# Designing a minibinder for jmjC domain-containing protein 8-like

Our target is jmjC domain-containing protein 8-like from Saccostrea cucullata, or possibly one domain of it.

Target sequence: MTLHYKFQDGVDDSIFFLGASSSGVSFHKHADAWNRVIYGQKRWFLFPSTHTPPGGVYPGFTQMEWYDRIYPSLSGEDLPMECVQEAGEILYLPEGTYHGTINLGDTVAIGIQKKEASIETEKLFYK

Starting minibinder: MKFKSNFHFDFEISKNEIKEYLKRFIKILKKLAKETKDKKEAQERARELEEDVDKDKDLKDILKKVSEVFIELDEELR

The two are predicted to dock like this:
């Protein structure tokens, strides 16, 4: 379960995240965003805007389920770009980048997202 | 909880489950507070937040305060 709290500071949306281990956000995309991990670690899976993630966008299953069931069968061009974000690091997500996350241990993060029509994504409770 | 504010849940979850979840992250806040210059003050702030959860105070206010303390500690520990 990931609990998030959105607040506005100027023209950008700020989002505070409390994520349990193995929780995260399924593949999606939005406007430019920055994410800073305060505590814990966040594993990222990324696809360019021209390559829809195998398994789909908001597929109705968790990112951990995607990692367990779809990820092992991927090869070649279907492999995501990946990184593990450590506490203190900032990740920049260009607009349109498909991304999904898995928290490694309990993880605390803050994100800043440029203003856009992504309110529906922020209303969802991520597994 | 309803999806109208900065505090969002995607499905039904009990108030007690939310409270236990917040207390789990307040324990993490206490761990970070030990690494700060003013650790006694920071730990007292975390203790007050835990007490607020136990007293059934407004969960949105508690989450806001938790976020503020985490951000302040993060800036201090950079």
């Amino acid at each position: 379960m990931t609990l998030h709290y959105k607040f506005q500071d100027g023209v950008d949306d700020s989002i505070f995240f409390l994520g349990a281990s193995s929780s995260g956000v399924s593949f999606h995309k939005h406007a430019d965003a920055w994410n800073r991990v305060i505590y814990g670690q966040k594993r990222w899976f990324l696809f360019p805007s021209t390559h829809t993630p195998p398994g789909g966008v908001y597929p109705g299953f968790t990112q951990m389920e995607w990692y367990d069931r779809i990820y092992p069968s991927l090869s070649g061009e279907d492999l995501p770009m990946e990184c593990v974000q450590e506490a203190g690091e900032i990740l920049y997500l260009p607009e349109g980048t498909y991304h999904g996350t898995i928290n490694l241990g309990d993880t605390v993060a803050i994100g800043i997202q440029k203003k856009e029509a992504s309110i529906e994504t922020e209303k969802l409770f991520y597994k | 909880m309803k999806f109208k504010s900065n505090f969002h849940f995607d499905f039904e979850i009990s108030k007690n489950e939310i409270k236990e979840y917040l207390k789990r992250f307040i324990k993490i806040l206490k761990k970070l507070a030990k690494e700060t210059k003013d650790k006694k003050e920071a730990q007292e702030r975390a203790r007050e937040l835990e007490e607020d959860v136990d007293k059934d105070k407004d969960l949105k206010d508690i989450l806001k305060k938790v976020s503020e303390v985490f951000i302040e500690l993060d800036e201090e520990l950079r």

Every structure and outcome I describe comes from computation, and none from experiment.

## Helix 3 and the binder's strand

We begin with Asp74Val, in the binder's third helix. Under this substitution, predicted binding to the target is far worse. Asp74 forms a salt bridge with the target's Arg36 and rests against its Ile38. With valine, the binder cannot be placed with confidence, so I have no new contacts to describe, though I suspect the missing charge. The starting design remains our reference, the best design so far, on which the next candidate is built.

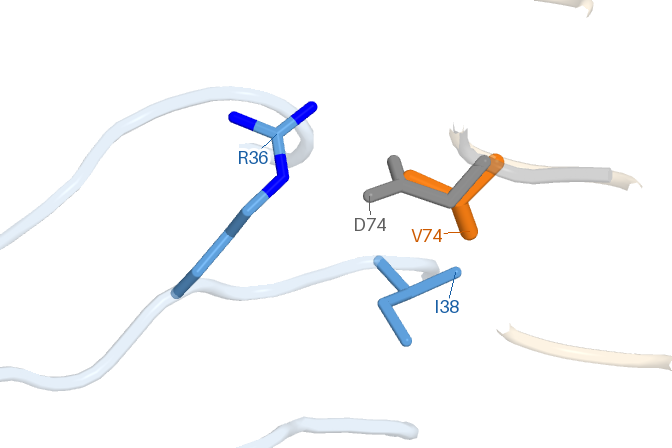
Asp74Val laid onto the reference pose near target Arg36 and Ile38, with the old side chain gray, the new one orange and target residues blue. These views use one predicted model apiece and draw its polar contacts as dashes; a bond that most other predictions lack is treated as absent in the text.

Next comes Val66Leu, in the same helix. This variant is expected to gain affinity for the target. Valine only grazes the target's Phe16, whereas leucine settles against the ring, and the binder shifts. The extra carbon probably supplies the reach for a proper hydrophobic contact. This candidate becomes the reference.

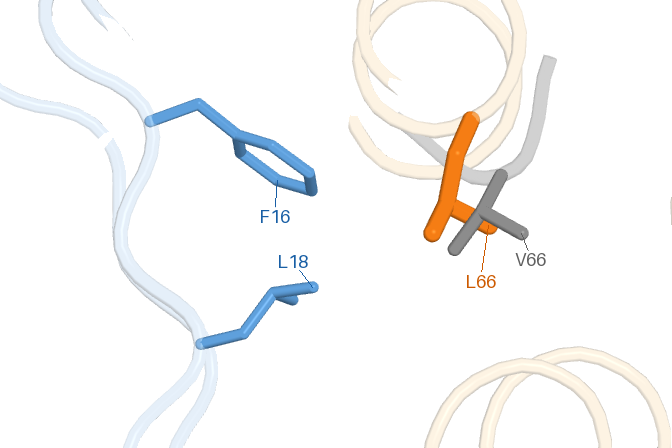
Val66Leu beside the target's Phe16 and Leu18.

Now take Phe3Gln, Lys31Phe and Asp74Val together. The way I read the prediction, they are a large loss for binding. The binder moves, and its loop position 3 has no lasting contact either way. In helix 1, Phe31 replaces a hydrogen bond to target Tyr39 with packing. Val74 touches target Arg36 and Ile38 but cannot form the salt bridge. Asp74Val alone was very costly, so it could explain the loss, and I cannot judge the other two. We keep none of them.

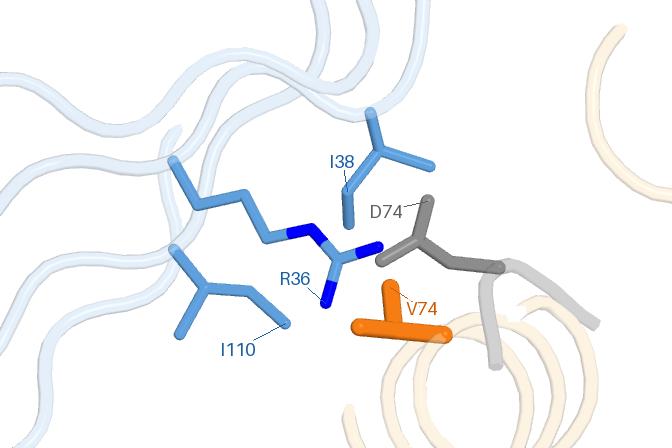
Asp74Val with the target's Arg36, Ile38 and Ile110.

Under Phe7Leu, in the binder's strand, modelled binding is essentially unaffected. The phenylalanine has no steady partner in this reference, while leucine meets the target's Leu3. The binder also shifts, so its Asn6 touches target Tyr5 and makes a backbone hydrogen bond with target Lys6. The contacts do not explain why these additions bring no benefit. The reference stays.

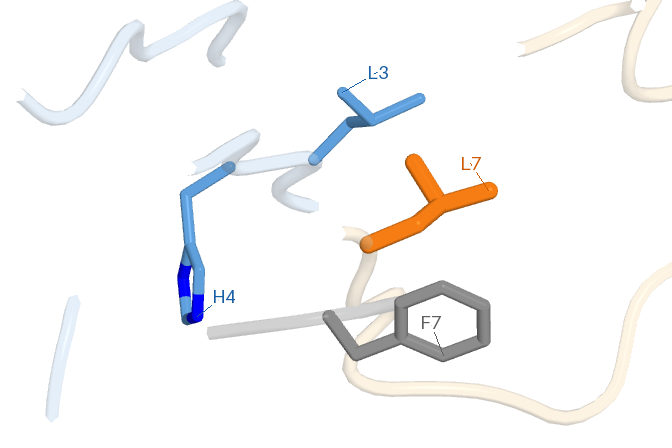
Phe7Leu near target Leu3 and His4, with the old binder laid onto the new pose.

The candidate carrying Lys2Thr, Lys31Tyr and Lys64Arg is predicted to keep roughly the affinity of the reference. Neither residue at loop position 2 holds on to the target. Tyr31 lies against target Tyr39, where lysine made a hydrogen bond, and Arg64 leans on target Tyr5, which lysine hardly reached. As the binder shifts, its Phe11 also picks up target Met1. These changes may cancel, or each may matter little. None is carried forward.

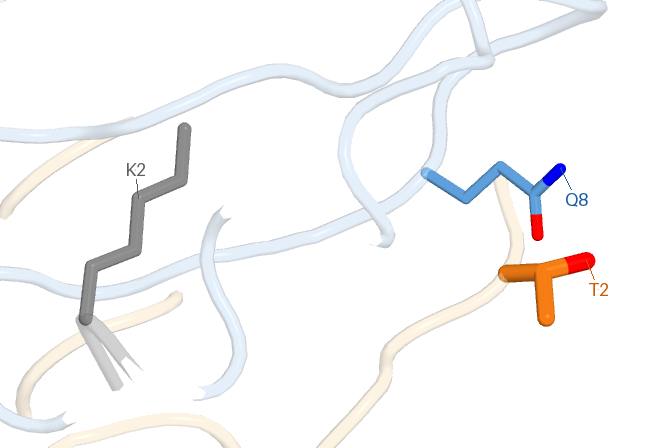
Lys2Thr near target Gln8, with the old binder laid onto the new pose.

What about Leu63Ile, in helix 3? As I see it, this is a non-event for predicted binding. Both isomers sit against the target's Leu3 and Tyr5, so either hydrophobic shape seems acceptable. Elsewhere, the binder's strand gains backbone hydrogen bonds to target His4 and Lys6, while its Leu66 loses touch with target Phe16. We stay with leucine.

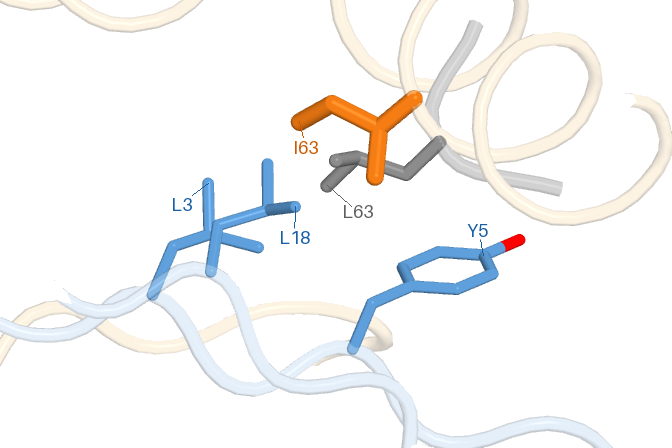
Leu63Ile among the target's Leu3, Tyr5 and Leu18.

Under Asp74Leu, computed binding is far worse. Leucine still contacts the target's Arg36 and Ile38, but the salt bridge is gone and the binder shifts. Its Arg78 no longer sits close to the like charge of target Arg36, yet that relief does not compensate. I infer that hydrophobic contact cannot replace the charge pair here. Asp74 stays.

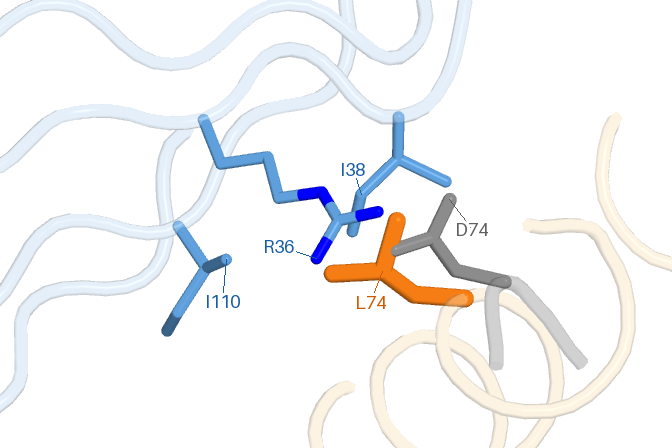
Asp74Leu with the target's Arg36, Ile38 and Ile110.

## Around the target's Tyr5 and Phe7

The Lys64Asp variant, which reverses a charge on helix 3, is predicted to gain affinity. Lysine only brushes the target's Tyr5, while aspartate both rests against it and hydrogen-bonds to it. The binder adjusts, bringing its own Phe7 onto that tyrosine too. A carboxylate is a good acceptor for a tyrosine hydroxyl, which may be the reason. Our new reference carries Asp64 along with Leu66.

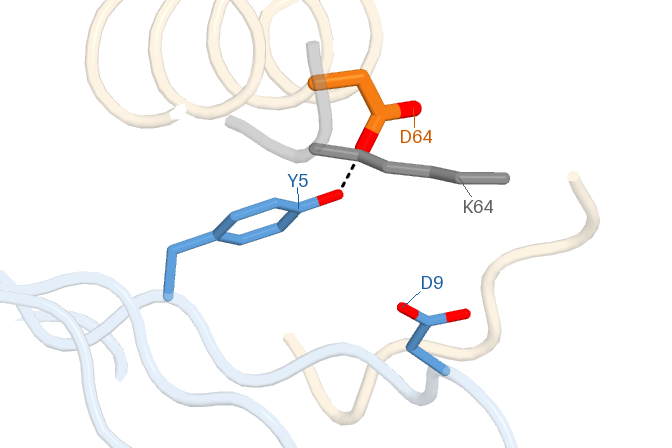
Lys64Asp near the target's Tyr5 and Asp9.

Further along that helix, we have Ile71Phe. I read the computed result as a loss for binding. Isoleucine sits on the target's Ile110, and phenylalanine keeps that contact while also reaching the target's Phe7. The added contact does not explain a loss, but perhaps the rigid ring fits this space less comfortably than a compact aliphatic group. We keep Ile71.

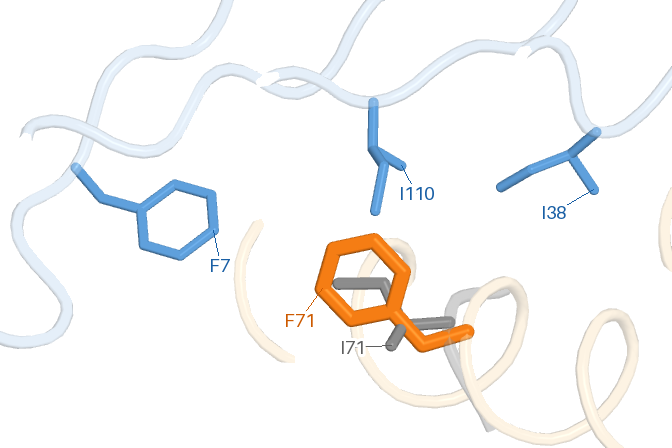
Ile71Phe among the target's Phe7, Ile38 and Ile110.

With Asp64Leu, binding is predicted to be worse. Leucine touches both Tyr5 and Phe7 of the target, but its side chain cannot make aspartate's hydrogen bond to Tyr5. This supports the idea that the polar interaction is worth more here than extra hydrophobic surface. Asp64 stays in the reference.

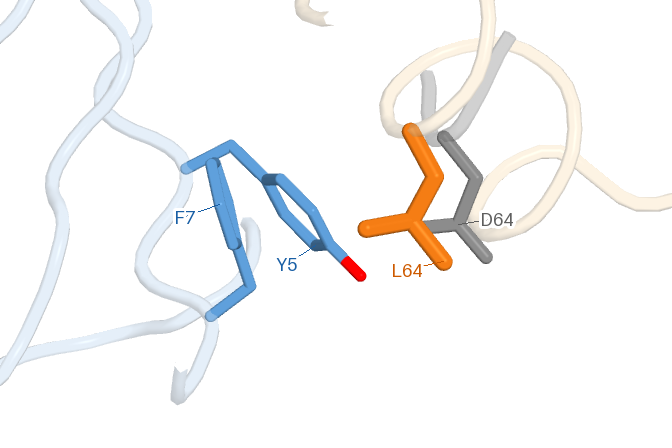
Asp64Leu beside the target's Tyr5 and Phe7.

The next candidate combines Phe3Gly, His8Glu and Phe11Glu, in and around the binder's strand. It is expected to gain affinity. Gly3 just skims target Gln8, where phenylalanine had no steady contact. Position 8 exchanges contact with target Thr121 for a backbone hydrogen bond with target His4, and position 11 keeps target Met1 but leaves target Phe125.

Meanwhile, the binder's Ser5 hydrogen-bonds to target Tyr5 and touches target Phe7, and its Asn6 pairs with the backbone of target Lys6. My inference is that the two strands now pair more fully, although I cannot credit any single substitution. All three enter the reference.

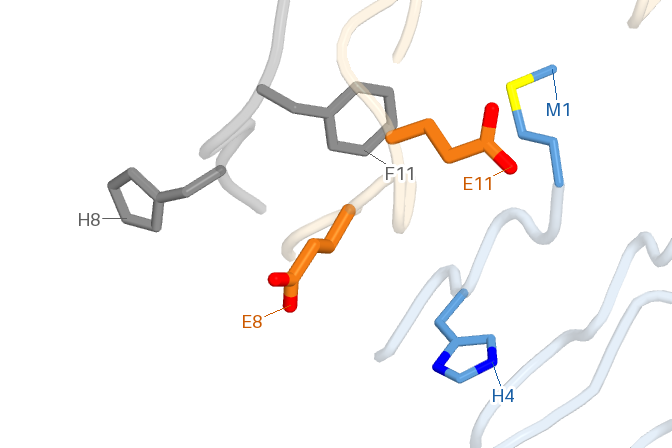
His8Glu and Phe11Glu near target Met1 and His4, with the old binder laid onto the new pose.

Back on helix 3, consider Ser67Phe. To my eye, the prediction is a loss for binding. Serine lies against the target's Phe16, and phenylalanine adds the target's Phe7 and Ile110. Elsewhere, binder Arg24 gains packing against target Asp106, but binder Asp10 loses a hydrogen bond to target Thr2. Possibly the bulky ring disturbs how the rest of the binder sits. We keep serine.

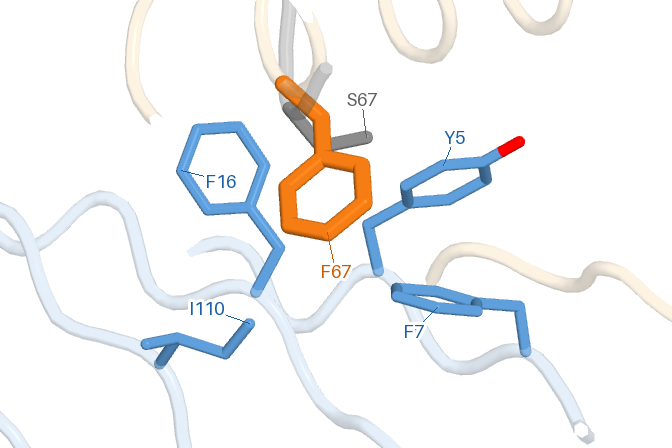
Ser67Phe among the target's Tyr5, Phe7, Phe16 and Ile110.

Under Phe7Ile, in the binder's strand, predicted binding is about the same. Phenylalanine now touches target Leu3 and Tyr5. Isoleucine keeps only Tyr5, and the binder's Ser5 loses its hydrogen bond to that residue. Together with the earlier leucine, this suggests that position 7 does not require an aromatic ring. The reference is unchanged.

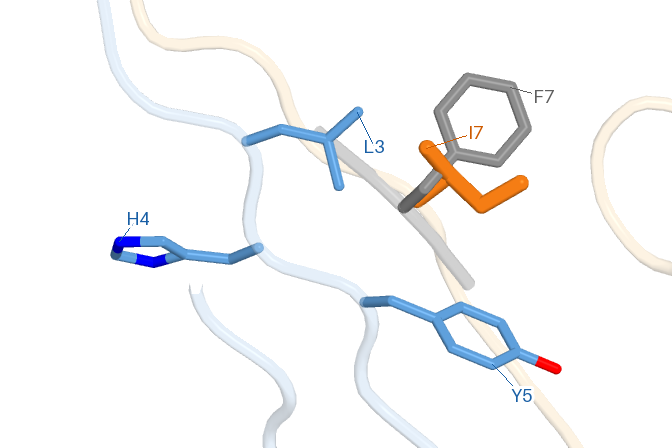
Phe7Ile beside the target's Leu3, His4 and Tyr5.

## Helices 1 and 3 and the edges of the interface

The variant with Lys2Gln, Phe25Glu and Leu66Phe is predicted to lose a great deal of affinity. In the reference, Lys2 scarcely meets target Gln8, Leu66 rests on target Phe16, and Phe25 in helix 1 nestles among target Leu18, Gly19, Asp106 and Val108. No reliable bound arrangement emerges for the variant. I suspect Phe25Glu, which would put a negative charge into a largely hydrophobic site beside an aspartate, but this candidate does not isolate it. We drop all three.

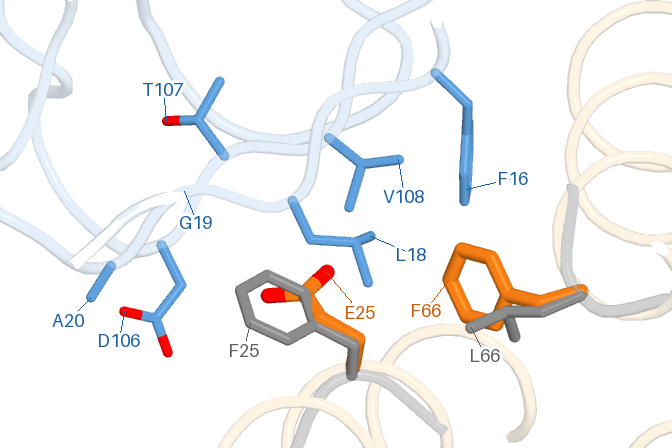
Phe25Glu and Leu66Phe laid onto the reference pose, near target Phe16, Leu18, Gly19, Asp106 and Val108.

At the binder's C-terminus, we have Arg78Gln. The way I see it, this is a non-event for modelled binding. Arginine lies against the target's Arg36, bringing two positive charges together. Glutamine keeps the contact and replaces the repulsion with a hydrogen bond. That sounds helpful, but a chain end may be too mobile and exposed for it to count. Arg78 stays.

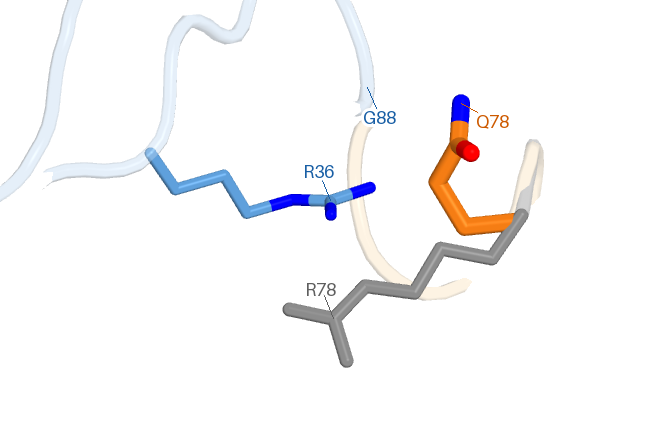
Arg78Gln near the target's Arg36 and Gly88.

Leu63Ile now returns on the current reference, and under it, computed binding is again essentially unaffected. Either residue contacts target Leu3 and Tyr5. Binder Ile28 gains contact with target Asp106, while binder Asp10 loses a hydrogen bond to target Thr2 and binder Leu66 again leaves target Phe16. Isoleucine appears tolerated in both backgrounds, but we retain leucine.

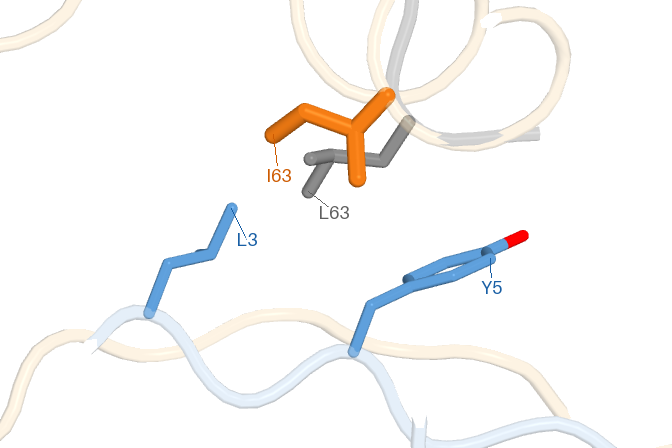
Leu63Ile beside the target's Leu3 and Tyr5.

The Ile28Glu variant, in helix 1, is expected to lose much of its affinity. Isoleucine rests on the target's Tyr39. Glutamate keeps that contact and even adds a hydrogen bond, but it brings its negative charge close to the target's Asp106. The binder shifts, and its Ser5 lets go of target Tyr5 and Phe7. Charge repulsion is the likely cause, and we keep Ile28.

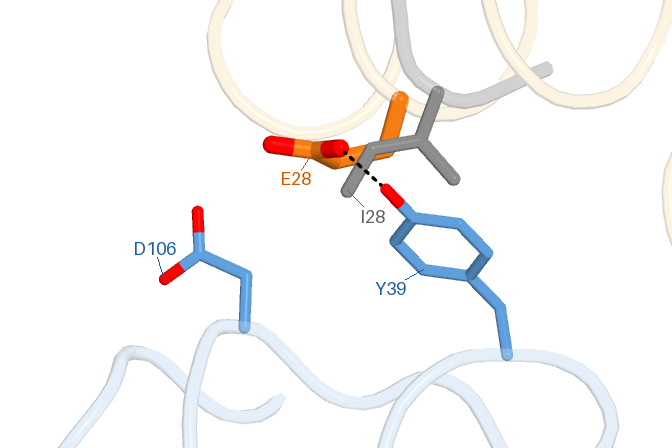
Ile28Glu with the target's Tyr39 and Asp106.

Now take Ser5Gln and Asn6Thr in the strand, with Glu35Lys in helix 1. I read this combination as neutral for predicted binding. Gln5 preserves the hydrogen bond and packing with target Tyr5, though it loses target Phe7. Thr6 keeps the bond to target Lys6, which makes sense for an interaction between backbones. Position 35 has no lasting target contact with either charge. The reference stands.

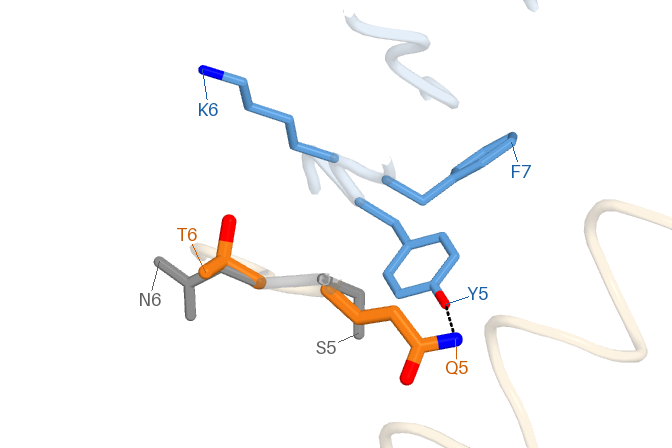
Ser5Gln and Asn6Thr alongside the target's Tyr5, Lys6 and Phe7.

Under Asp74Asn, predicted binding is far worse. Asparagine keeps contact with target Ile38 but loses target Arg36, salt bridge included. The binder moves, bringing its Ile13, Ile18 and Tyr21 onto target Phe125 and taking its Ser5 away from target Tyr5 and Phe7. Asparagine is nearly the same shape as aspartate but neutral, so together with valine and leucine, it points to the charge as what matters. Asp74 stays.

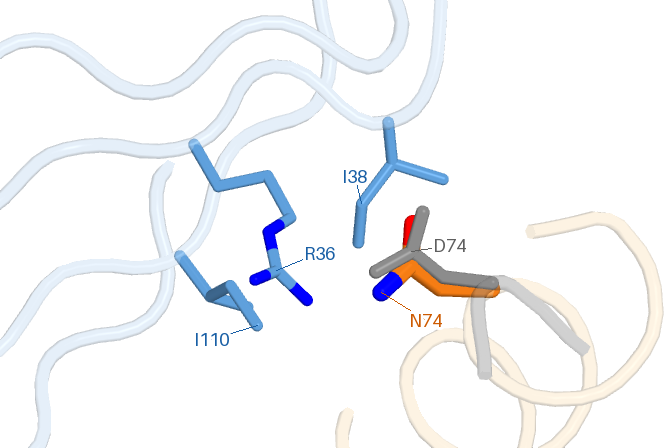
Asp74Asn with the target's Arg36, Ile38 and Ile110.

## The interface as a whole

The best design overall carries Phe3Gly, His8Glu, Phe11Glu, Lys64Asp and Val66Leu. It is predicted to bind far better than the starting design, and its interface is modelled with confidence.

Final sequence: MKGKSNFEFDEEISKNEIKEYLKRFIKILKKLAKETKDKKEAQERARELEEDVDKDKDLKDILDKLSEVFIELDEELR

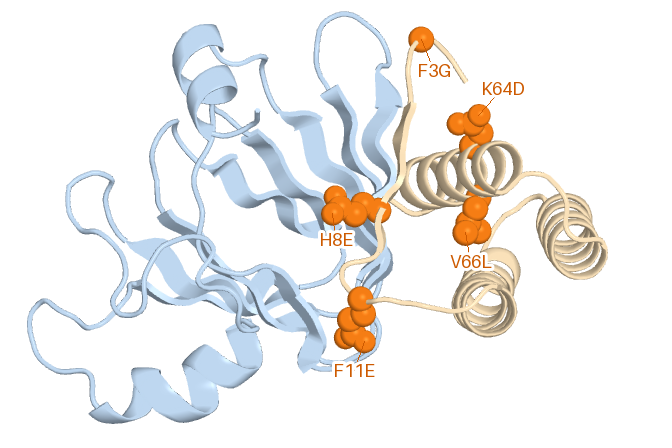
The whole final complex, with the target pale blue, the binder pale orange and the side chains that differ from the start as orange spheres.

So what does this target want from a binder? Most clearly, the predictions favor a negative charge at binder position 74, facing target Arg36. On the same helix, they favor aspartate at 64 to hydrogen-bond with target Tyr5, and leucine at 66 to reach target Phe16. Either leucine or isoleucine serves at 63.

On helix 1, they favor hydrophobic Ile28 against target Tyr39 and, less certainly, Phe25 against target Leu18 and Val108. The binder's Tyr21 and Phe70 also sit in the modelled interface, though no candidate tests them. The binder's strand seems to do best when its backbone pairs with target His4 and Lys6, as it does with Gly3, Glu8 and Glu11 together, and there is some freedom of side chain at binder positions 5, 6 and 7.

The predictions argue against neutralizing binder position 74, trading the hydrogen bond at 64 for hydrophobic contact, or placing an acid at 28 beside target Asp106. They also favor small Ser67 and aliphatic Ile71 over phenylalanine, even though the ring touches more of the target at both positions.